The target is prephenate dehydratase from Blastocatellia: MIPRVAIQGIKGSYSEEAAAGFFESEFSLVECSDFDSAFSAITSGDADRLVVPVRNQIVGEISIVTQLIRKFGLKKMSEIVLTIDHVLAAAVGMEFANVRYVSSHVEALRQCSDFFSQFPQIAQITGKDTASCMRAAVRSRRDGRAAIGSRRAAEIYGAEVLCENISNAKENHTTFHLLSSNTN

The starting binder is a nanobody, numbered sequentially along its chain: QVQLVESGGGLVQAGGSLRLSCAASGFTVSSYMMWWYRQAPGKEREWVAAISSSTGRTWYADSVKGRFTISRDNAKNTVYLQMNSLKPEDTAVYYCNVFAFSSSGRGGPYWGQGTQVTVSA

Predicted complex (target, then binder):
Amino acid sequence: MIPRVAIQGIKGSYSEEAAAGFFESEFSLVECSDFDSAFSAITSGDADRLVVPVRNQIVGEISIVTQLIRKFGLKKMSEIVLTIDHVLAAAVGMEFANVRYVSSHVEALRQCSDFFSQFPQIAQITGKDTASCMRAAVRSRRDGRAAIGSRRAAEIYGAEVLCENISNAKENHTTFHLLSSNTN
Amino acid sequence: QVQLVESGGGLVQAGGSLRLSCAASGFTVSSYMMWWYRQAPGKEREWVAAISSSTGRTWYADSVKGRFTISRDNAKNTVYLQMNSLKPEDTAVYYCNVFAFSSSGRGGPYWGQGTQVTVSA
């Protein structure tokens, strides 16, 4: 049957991108609001696999995740390393000159801070996560709103990429683990 | 190392045209969004035009839309600003700009030295 894969995040997140990298065939996404919920999904049998980030080149070990892996005794099946490449994107037809607001997760905004220092007229707005901010920017039509997220999120939500290569550092890698319960 | 060198500025009468060039080295112009800015005496530097890295789509400030055209020649690694129907208020130092990764992988803004454009009445 189609494997049910839990993540912390939604479609278009880097976690969803990592999940897509593990599976050649179709999988069903179980979107969880936090890590506790994502681990509960696999331990309760609501999901067959769990994909989580375990370390990031800039942030280091994601200790809440590694602690939860040990707590529930989850089995590592595989790992993938994603390059975290942020783009600025907006609804199709949005002009760069008209961008007045950029939204994303606080960490994504921080990782692009040097780029946006050139554009003090663009207000930075912290949102829940990169994917939801991307979706919201597309739905706002062309009222001066853009978002920072992955190119994959821009593709999924039908955004136009306005600018790429906007991060403070070229190298930003996150290691994701594919996990199962011990019962397979 | 990332470098930008502007050229093509000069003195021109109102209604005239100039073409500015920005020769880039240390990066590929098609891989990054490129901007032209200008700064008139006693004023803050202002954005003029931009060209997208991936699509080649262009954007312009309202004050120059319809008169200026940004373009690039990937073979020459050069960005251009064609300025037509010039007005005295276009008088400024014009700067080419990119946000690009250095060889060490640090992202940062790079500016050329600027080229003076003077439009006489």

Nothing here comes from experiment: all structures and binding effects are computational predictions.

Q: Would S31Y be a predicted step backward for this binder?

A: Yes, a large one. The binder's Ser31, in CDR1, hydrogen-bonds through its backbone to the target's Asn165. With tyrosine, the model cannot place the binder reliably. A backbone bond needs no particular side chain, so the bulky ring may disturb the loop that presents it.

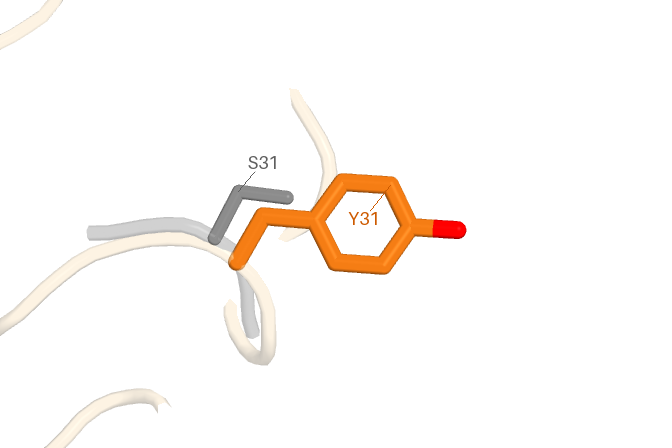
S31Y, with no target residue near enough to draw; in close-ups the old side chain is gray, the new one orange and target residues blue. Throughout, dashed lines are the polar contacts of just the one model drawn; a bond that most other predictions lack is treated as absent in the text.

Q: Do S31G, S54N and G105S together weaken the modelled interaction?

A: Yes, severely, and no dependable complex emerges. In the starting binder, Ser31 and CDR3's Gly105 make backbone hydrogen bonds to the target's Asn165 and Lys170, while CDR2's Ser54 grazes the target's Glu164. All three CDRs change at once, so no single swap can be blamed.

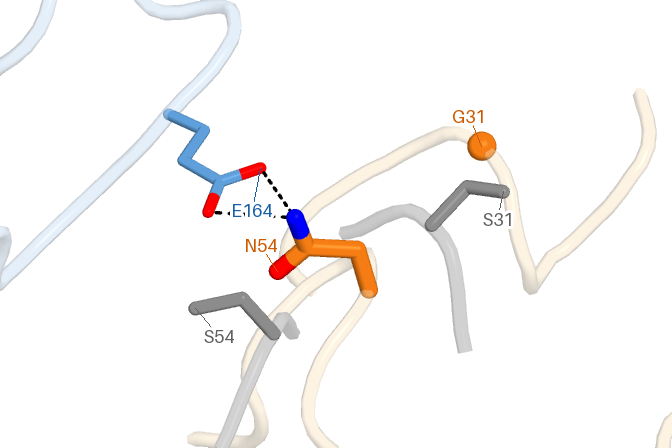
S54N and S31G, with the target's Glu164.

Q: Suppose G107T were introduced. What would happen to binding?

A: It is predicted to weaken greatly. The binder's Gly107, in CDR3, pairs backbone to backbone with the target's Asn168, and with threonine the binding position becomes uncertain. Glycine allows close approach and unusual backbone angles, either of which this pairing may need.

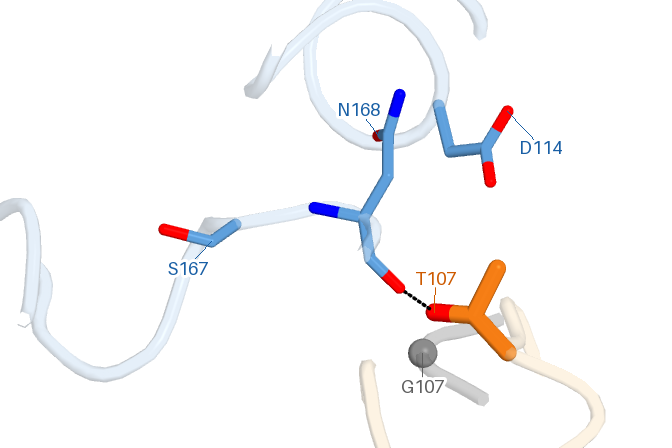
G107T, with the target's Asp114, Ser167 and Asn168.

Q: Does the W59Q variant enhance predicted binding?

A: Yes, by a wide margin. The binder's Trp59, in CDR2, rests against the target's Glu95 and Phe96. Glutamine keeps both contacts and adds hydrogen bonds to the backbone of the target's Phe96 and Ala97, where a loop enters a helix. A flexible amide seems to suit this exposed backbone better than a rigid ring. Elsewhere, the binder's Asn97 loses its hydrogen bond to the target's Gln118, and the binder's Phe99 leaves the target's Ser167. The W59Q design becomes the current lead.

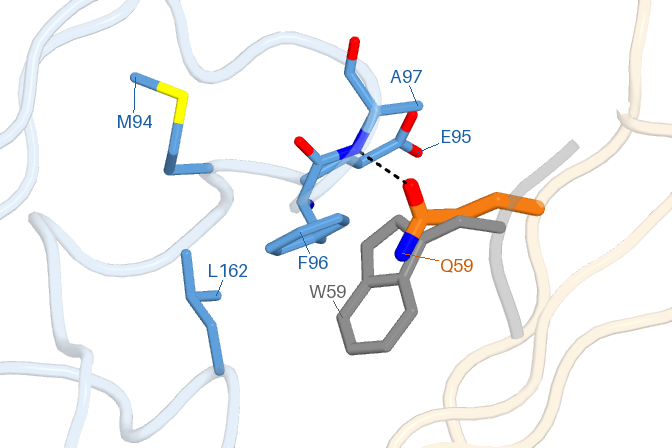
W59Q, with the target's Glu95, Phe96 and Ala97.

Q: Would combining Y32F, F99N and G105F set the current lead back?

A: Yes, predicted binding worsens sharply, with no trustworthy placement. In the current lead, CDR1's Tyr32 lies against the target's Asn165, Gly105 pairs with the target's Lys170, and CDR3's Phe99 covers the target's Asp114, Phe115 and Ile166. Putting a small polar residue on that partly hydrophobic patch is a plausible cause, though this step cannot separate the swaps.

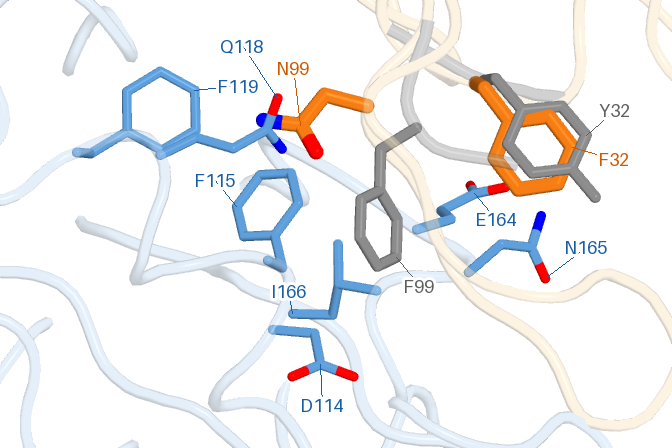
F99N and Y32F laid onto the earlier design's pose, with target residues including Phe115, Asn165 and Ile166.

Q: Does G107K weaken the computed interaction?

A: Yes, drastically. The binder's Gly107 pairs with the backbone of the target's Asn168, whereas the lysine variant finds no reliable fit. Long, charged lysine fares like short, branched threonine, which suggests that the trouble is having a side chain here at all.

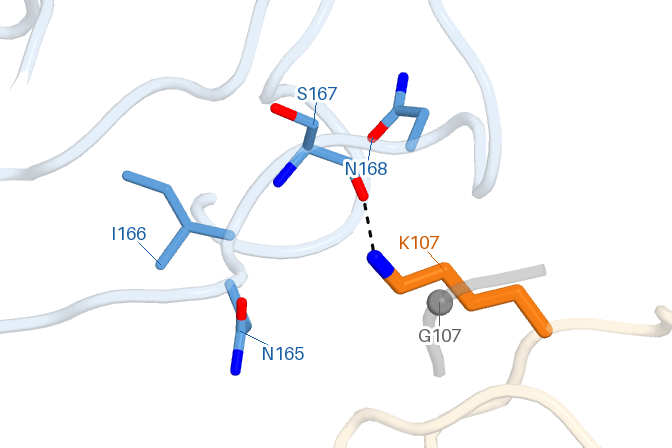
G107K, with the target's Asn165 through Asn168.

Q: Suppose P109N were introduced. How would binding respond?

A: Little change is predicted. The binder's Pro109, late in CDR3, leans on Gln118 in a target helix, and asparagine hydrogen-bonds to that residue instead. One kind of contact apparently compensates for the other, and the current lead keeps proline.

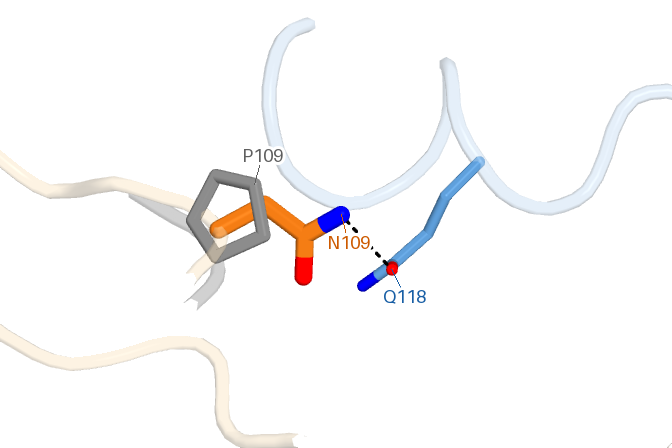
P109N, with the target's Gln118.

Q: Does the variant with T55K, R57L and Q59L enhance modelled binding?

A: No, it reduces binding greatly, leaving the binder's position unresolved. All three swaps are in CDR2. The binder's Thr55 only brushes the target's Glu160, but Arg57 forms a salt bridge with that glutamate and hydrogen-bonds to the backbone of the target's Met94. The binder's Gln59 supplies its own bonds to the target backbone. Leucine side chains can make none of these polar links, which probably matters, though each swap's share is unknown.

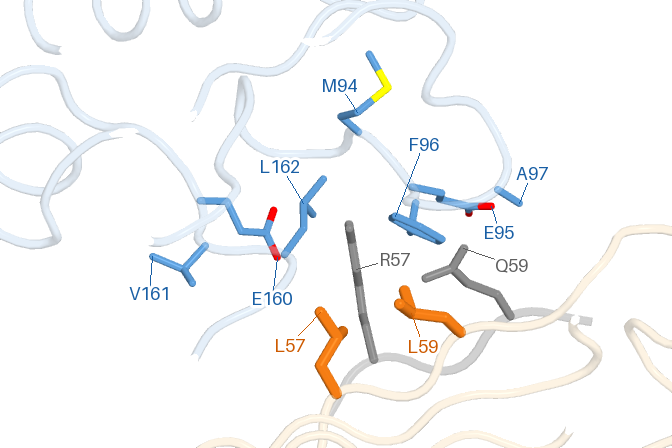
Q59L and R57L, with target residues including Met94, Phe96, Ala97 and Glu160.

Q: Would S52N be a step backward in the predictions?

A: No, more like standing still. The binder's Ser52, in CDR2, hardly reaches Leu162 on a target strand. Asparagine settles against it and hydrogen-bonds to the backbone of the target's Val161 and Leu162, while the binder's Ser54 gains a bond to the target's Glu164. The contacts do not explain why these additions bring no benefit. Ser52 stays.

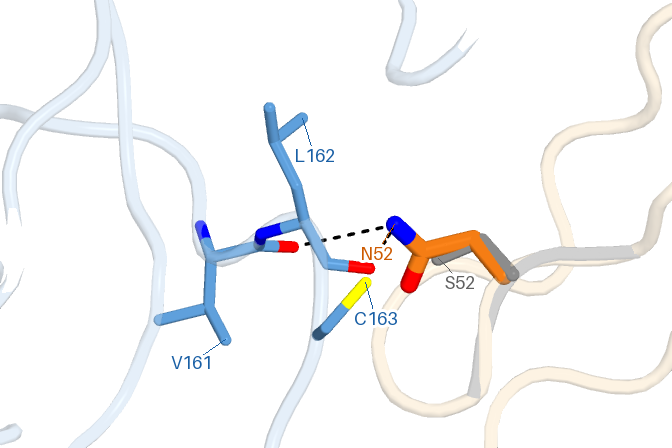
S52N, with the target's Val161, Leu162 and Cys163.

Q: Does F101H weaken the predicted interaction?

A: No, the interaction tightens. The binder's Phe101, in CDR3, lies along a target loop, touching Asn165, Ser167, Ala169 and Lys170. Histidine keeps the contacts with Asn165 and Lys170, gives up Ala169, and hydrogen-bonds to the backbone of Ser167. A ring that can also hydrogen-bond seems a better match for this polar loop. F101H joins W59Q in the current lead.

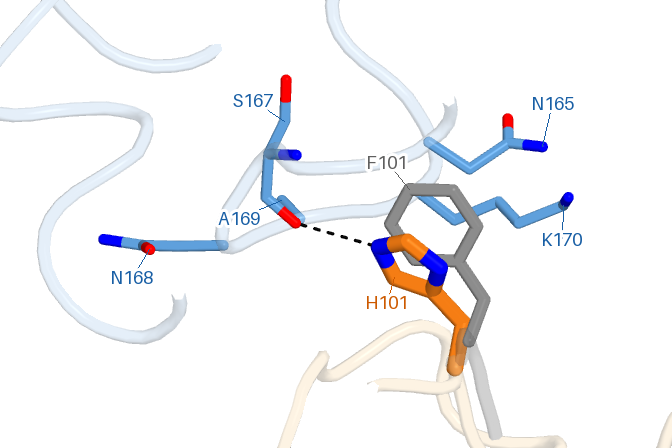
F101H, with the target's Asn165, Ser167, Ala169 and Lys170.

Q: Suppose S31D, N97F and G105A were introduced together. What would happen to binding?

A: It is predicted to improve. The binder's Asp31 keeps the backbone bond that serine made to the target's Asn165. In CDR3, Phe97 rests on the target's Gln118, which Asn97 was scarcely reaching. The binder's Ala105 retains the backbone pairing with the target's Lys170 and adds close contact with it.

Elsewhere, the binder's Ser54 gains a backbone bond to the target's Glu164, and its Arg106 meets the target's Asn168. Fuller packing with the backbone bonds intact may explain the gain, but the credit belongs to the group. All three swaps enter the current lead.

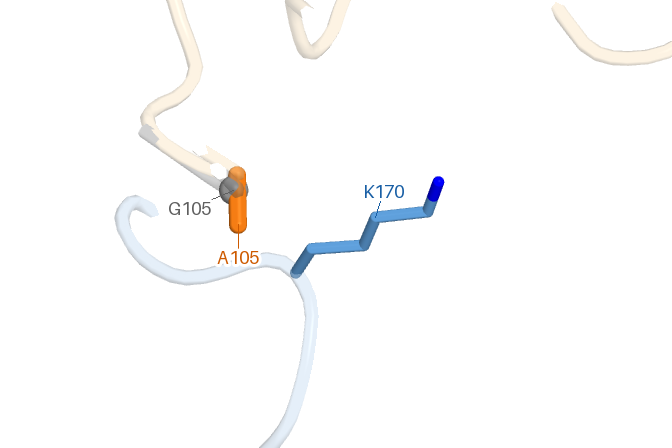
G105A, with the target's Lys170.

Q: Does the variant with S53G, S54T and F99S enhance computed binding?

A: No, binding falls steeply, and the model settles on no convincing complex. In the current lead, CDR2's Ser53 and Ser54 both hydrogen-bond to the target's Glu164, and Phe99 covers the target's Asp114, Phe115 and Ile166. Losing a hydroxyl at 53 and a ring at 99 could both hurt. This is another poor result with a small polar residue at 99, but again other swaps accompany it.

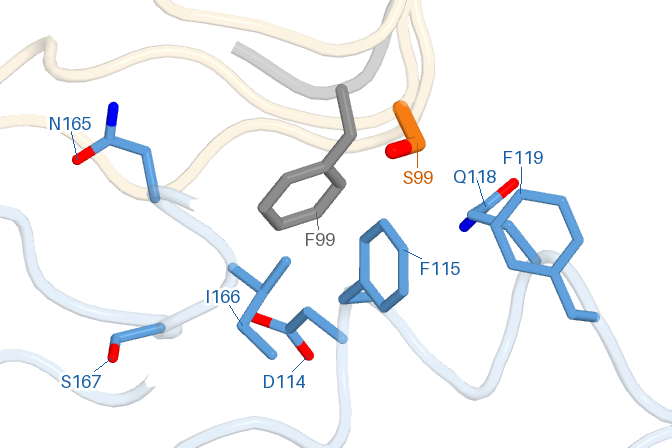
F99S laid onto the earlier design's pose, with target residues including Asp114, Phe115 and Ile166.

Q: Would A105L cost the binder any predicted affinity?

A: No, it stays about level. Like the binder's Ala105, leucine pairs with the backbone of the target's Lys170 and lies against that residue, and it also reaches the target's Glu171. There seems to be room for a larger side chain but little reward for it beside these charged residues. Alanine is retained.

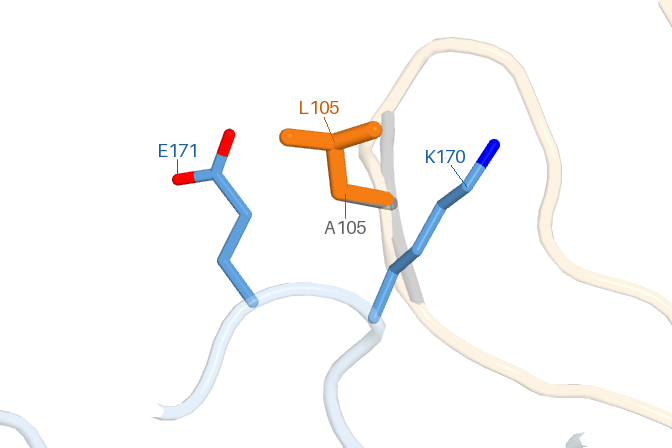
A105L, with the target's Lys170 and Glu171.

Q: Does F97L weaken the modelled interaction?

A: Yes, greatly. The binder's Phe97 sits against the target's Gln118, which leucine only skims. The effects spread: the binder's Asp31 loses its bond to the target's Asn165, and Gln59 loses contact with the target's Glu95. In CDR1, Met33 leaves the target's Phe96 for Glu164 and a backbone bond to Asn165, while Trp35 picks up the target's Cys163. The broad ring may help seat the whole binder in a way that leucine, though also hydrophobic, does not.

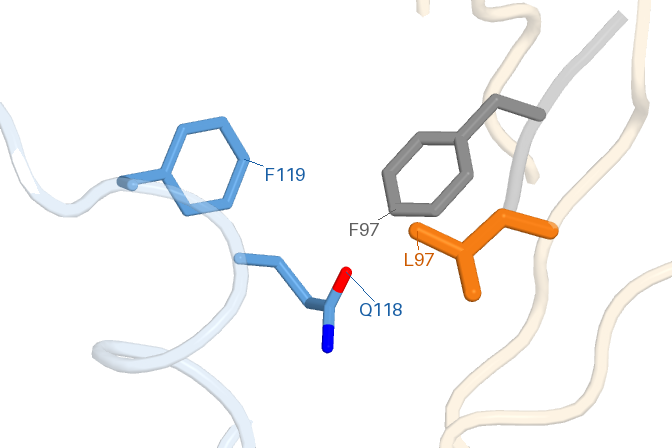
F97L, with the target's Gln118 and Phe119.

Q: Suppose Q59L, F97T and P109S were made together. What would binding do?

A: It is expected to weaken a great deal. The binder's Leu59 touches the target's Glu95 and Phe96 but lacks glutamine's hydrogen bonds to the target backbone. Its Thr97 makes only glancing contact with the target's Gln118, where phenylalanine fitted closely. The binder's Ser109 keeps proline's contact with Gln118 and adds a hydrogen bond, and its Phe99 regains the target's Ser167. Earlier steps point toward positions 59 and 97 as the cause, but this one isolates neither.

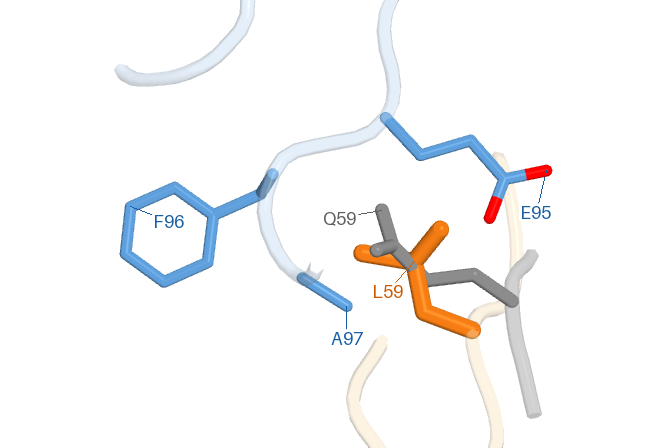
Q59L, with the target's Glu95, Phe96 and Ala97.

Q: Does the Q59W variant enhance predicted binding?

A: No, it reduces binding. Tryptophan at binder position 59 still touches the target's Glu95, but glutamine's hydrogen bonds to the backbone of the target's Phe96 and Ala97 disappear. Undoing the earlier swap on its own supports the inference that those bonds matter.

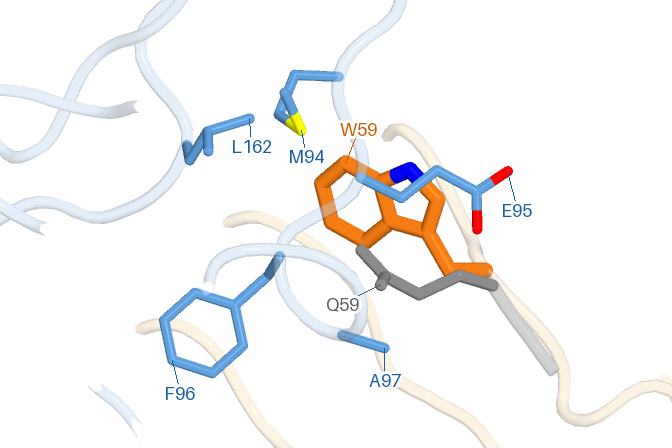
Q59W, with the target's Glu95, Phe96 and Ala97.

Q: Would F99Y be a step backward for modelled binding?

A: No, it makes little difference. Tyrosine at binder position 99 covers the target's Asp114, Phe115 and Ile166 as phenylalanine does, and adds a hydrogen bond to the backbone of the target's Ser167. The shared ring probably does the work, while the new bond may only repay the cost of drawing a hydroxyl out of water. Phe99 stays.

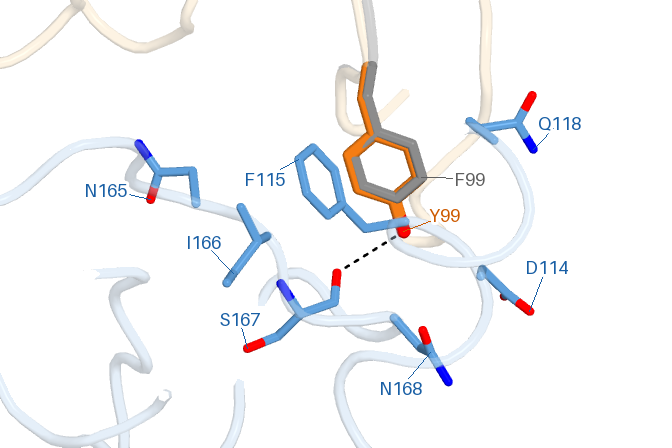
F99Y, with target residues including Asp114, Phe115, Ile166 and Ser167.

Q: Do Y32I, S54N and F97L together weaken the predicted interaction?

A: Yes, heavily, and the binder shifts on the target. Its Ile32 still meets the target's Asn165, as tyrosine did. Its Asn54 loses serine's backbone bond to the target's Glu164, and neither Asn54 nor Leu97 holds a lasting target contact. The binder's Asp31, Met33, Trp35 and Gln59 rearrange their contacts just as they did with F97L alone, so that swap could be enough to explain the loss.

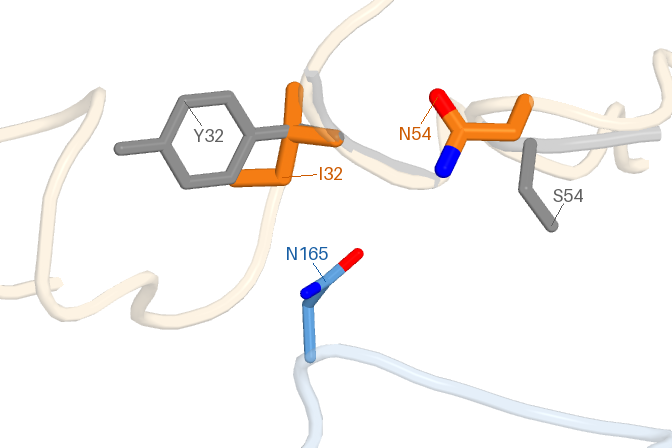
S54N and Y32I, with the old binder laid onto the new pose and the target's Asn165 drawn.

The best design overall carries S31D, W59Q, N97F, F101H and G105A. It is predicted to bind far better than the starting nanobody, and its interface is modelled with confidence.

Its sequence is: QVQLVESGGGLVQAGGSLRLSCAASGFTVSDYMMWWYRQAPGKEREWVAAISSSTGRTQYADSVKGRFTISRDNAKNTVYLQMNSLKPEDTAVYYCFVFAHSSSARGGPYWGQGTQVTVSA

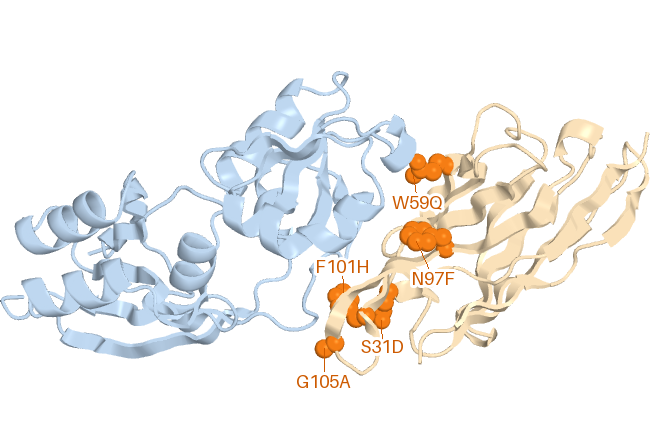
The whole final complex, with the target pale blue, the binder pale orange and the side chains that differ from the start as orange spheres.

For this target, the predictions favor a hydrophobic center surrounded by polar contacts, many of them to the target's backbone. At the center, the binder's Met33, Trp35 and Phe99 cover the target's Phe96, Phe115, Phe119, Cys163 and Ile166, with framework Trp47 against the target's Ala97. Positions 33, 35 and 47 were never varied, so their importance is inferred from contacts alone. Binder position 99 accepts phenylalanine or tyrosine, and position 97 favors phenylalanine against the target's Gln118.

Around that center, the predictions favor glutamine at binder position 59 for the backbone of the target's Phe96 and Ala97, and histidine at 101 for the backbone of the target's Ser167. The best design also sets Arg57 against the target's Glu95 and Glu160, Arg106 against the target's Asp114, and Ser53 and Ser54 against the target's Glu164, though none was tested alone. Binder positions 31, 105 and 107 make backbone bonds to the target loop running from Asn165 to Lys170. Serine or aspartate serves at 31, alanine or leucine at 105, and glycine is favored at 107.

The predictions argue against tyrosine at binder position 31, tryptophan at 59, leucine at 97, and threonine or lysine at 107. Small polar residues at 99 and leucine at 57 or 59 are also suspect, on evidence from combined swaps only. An extra hydrogen bond is no guarantee of improvement: those added at 52, 99 and 109 by single swaps leave predicted binding about where it was.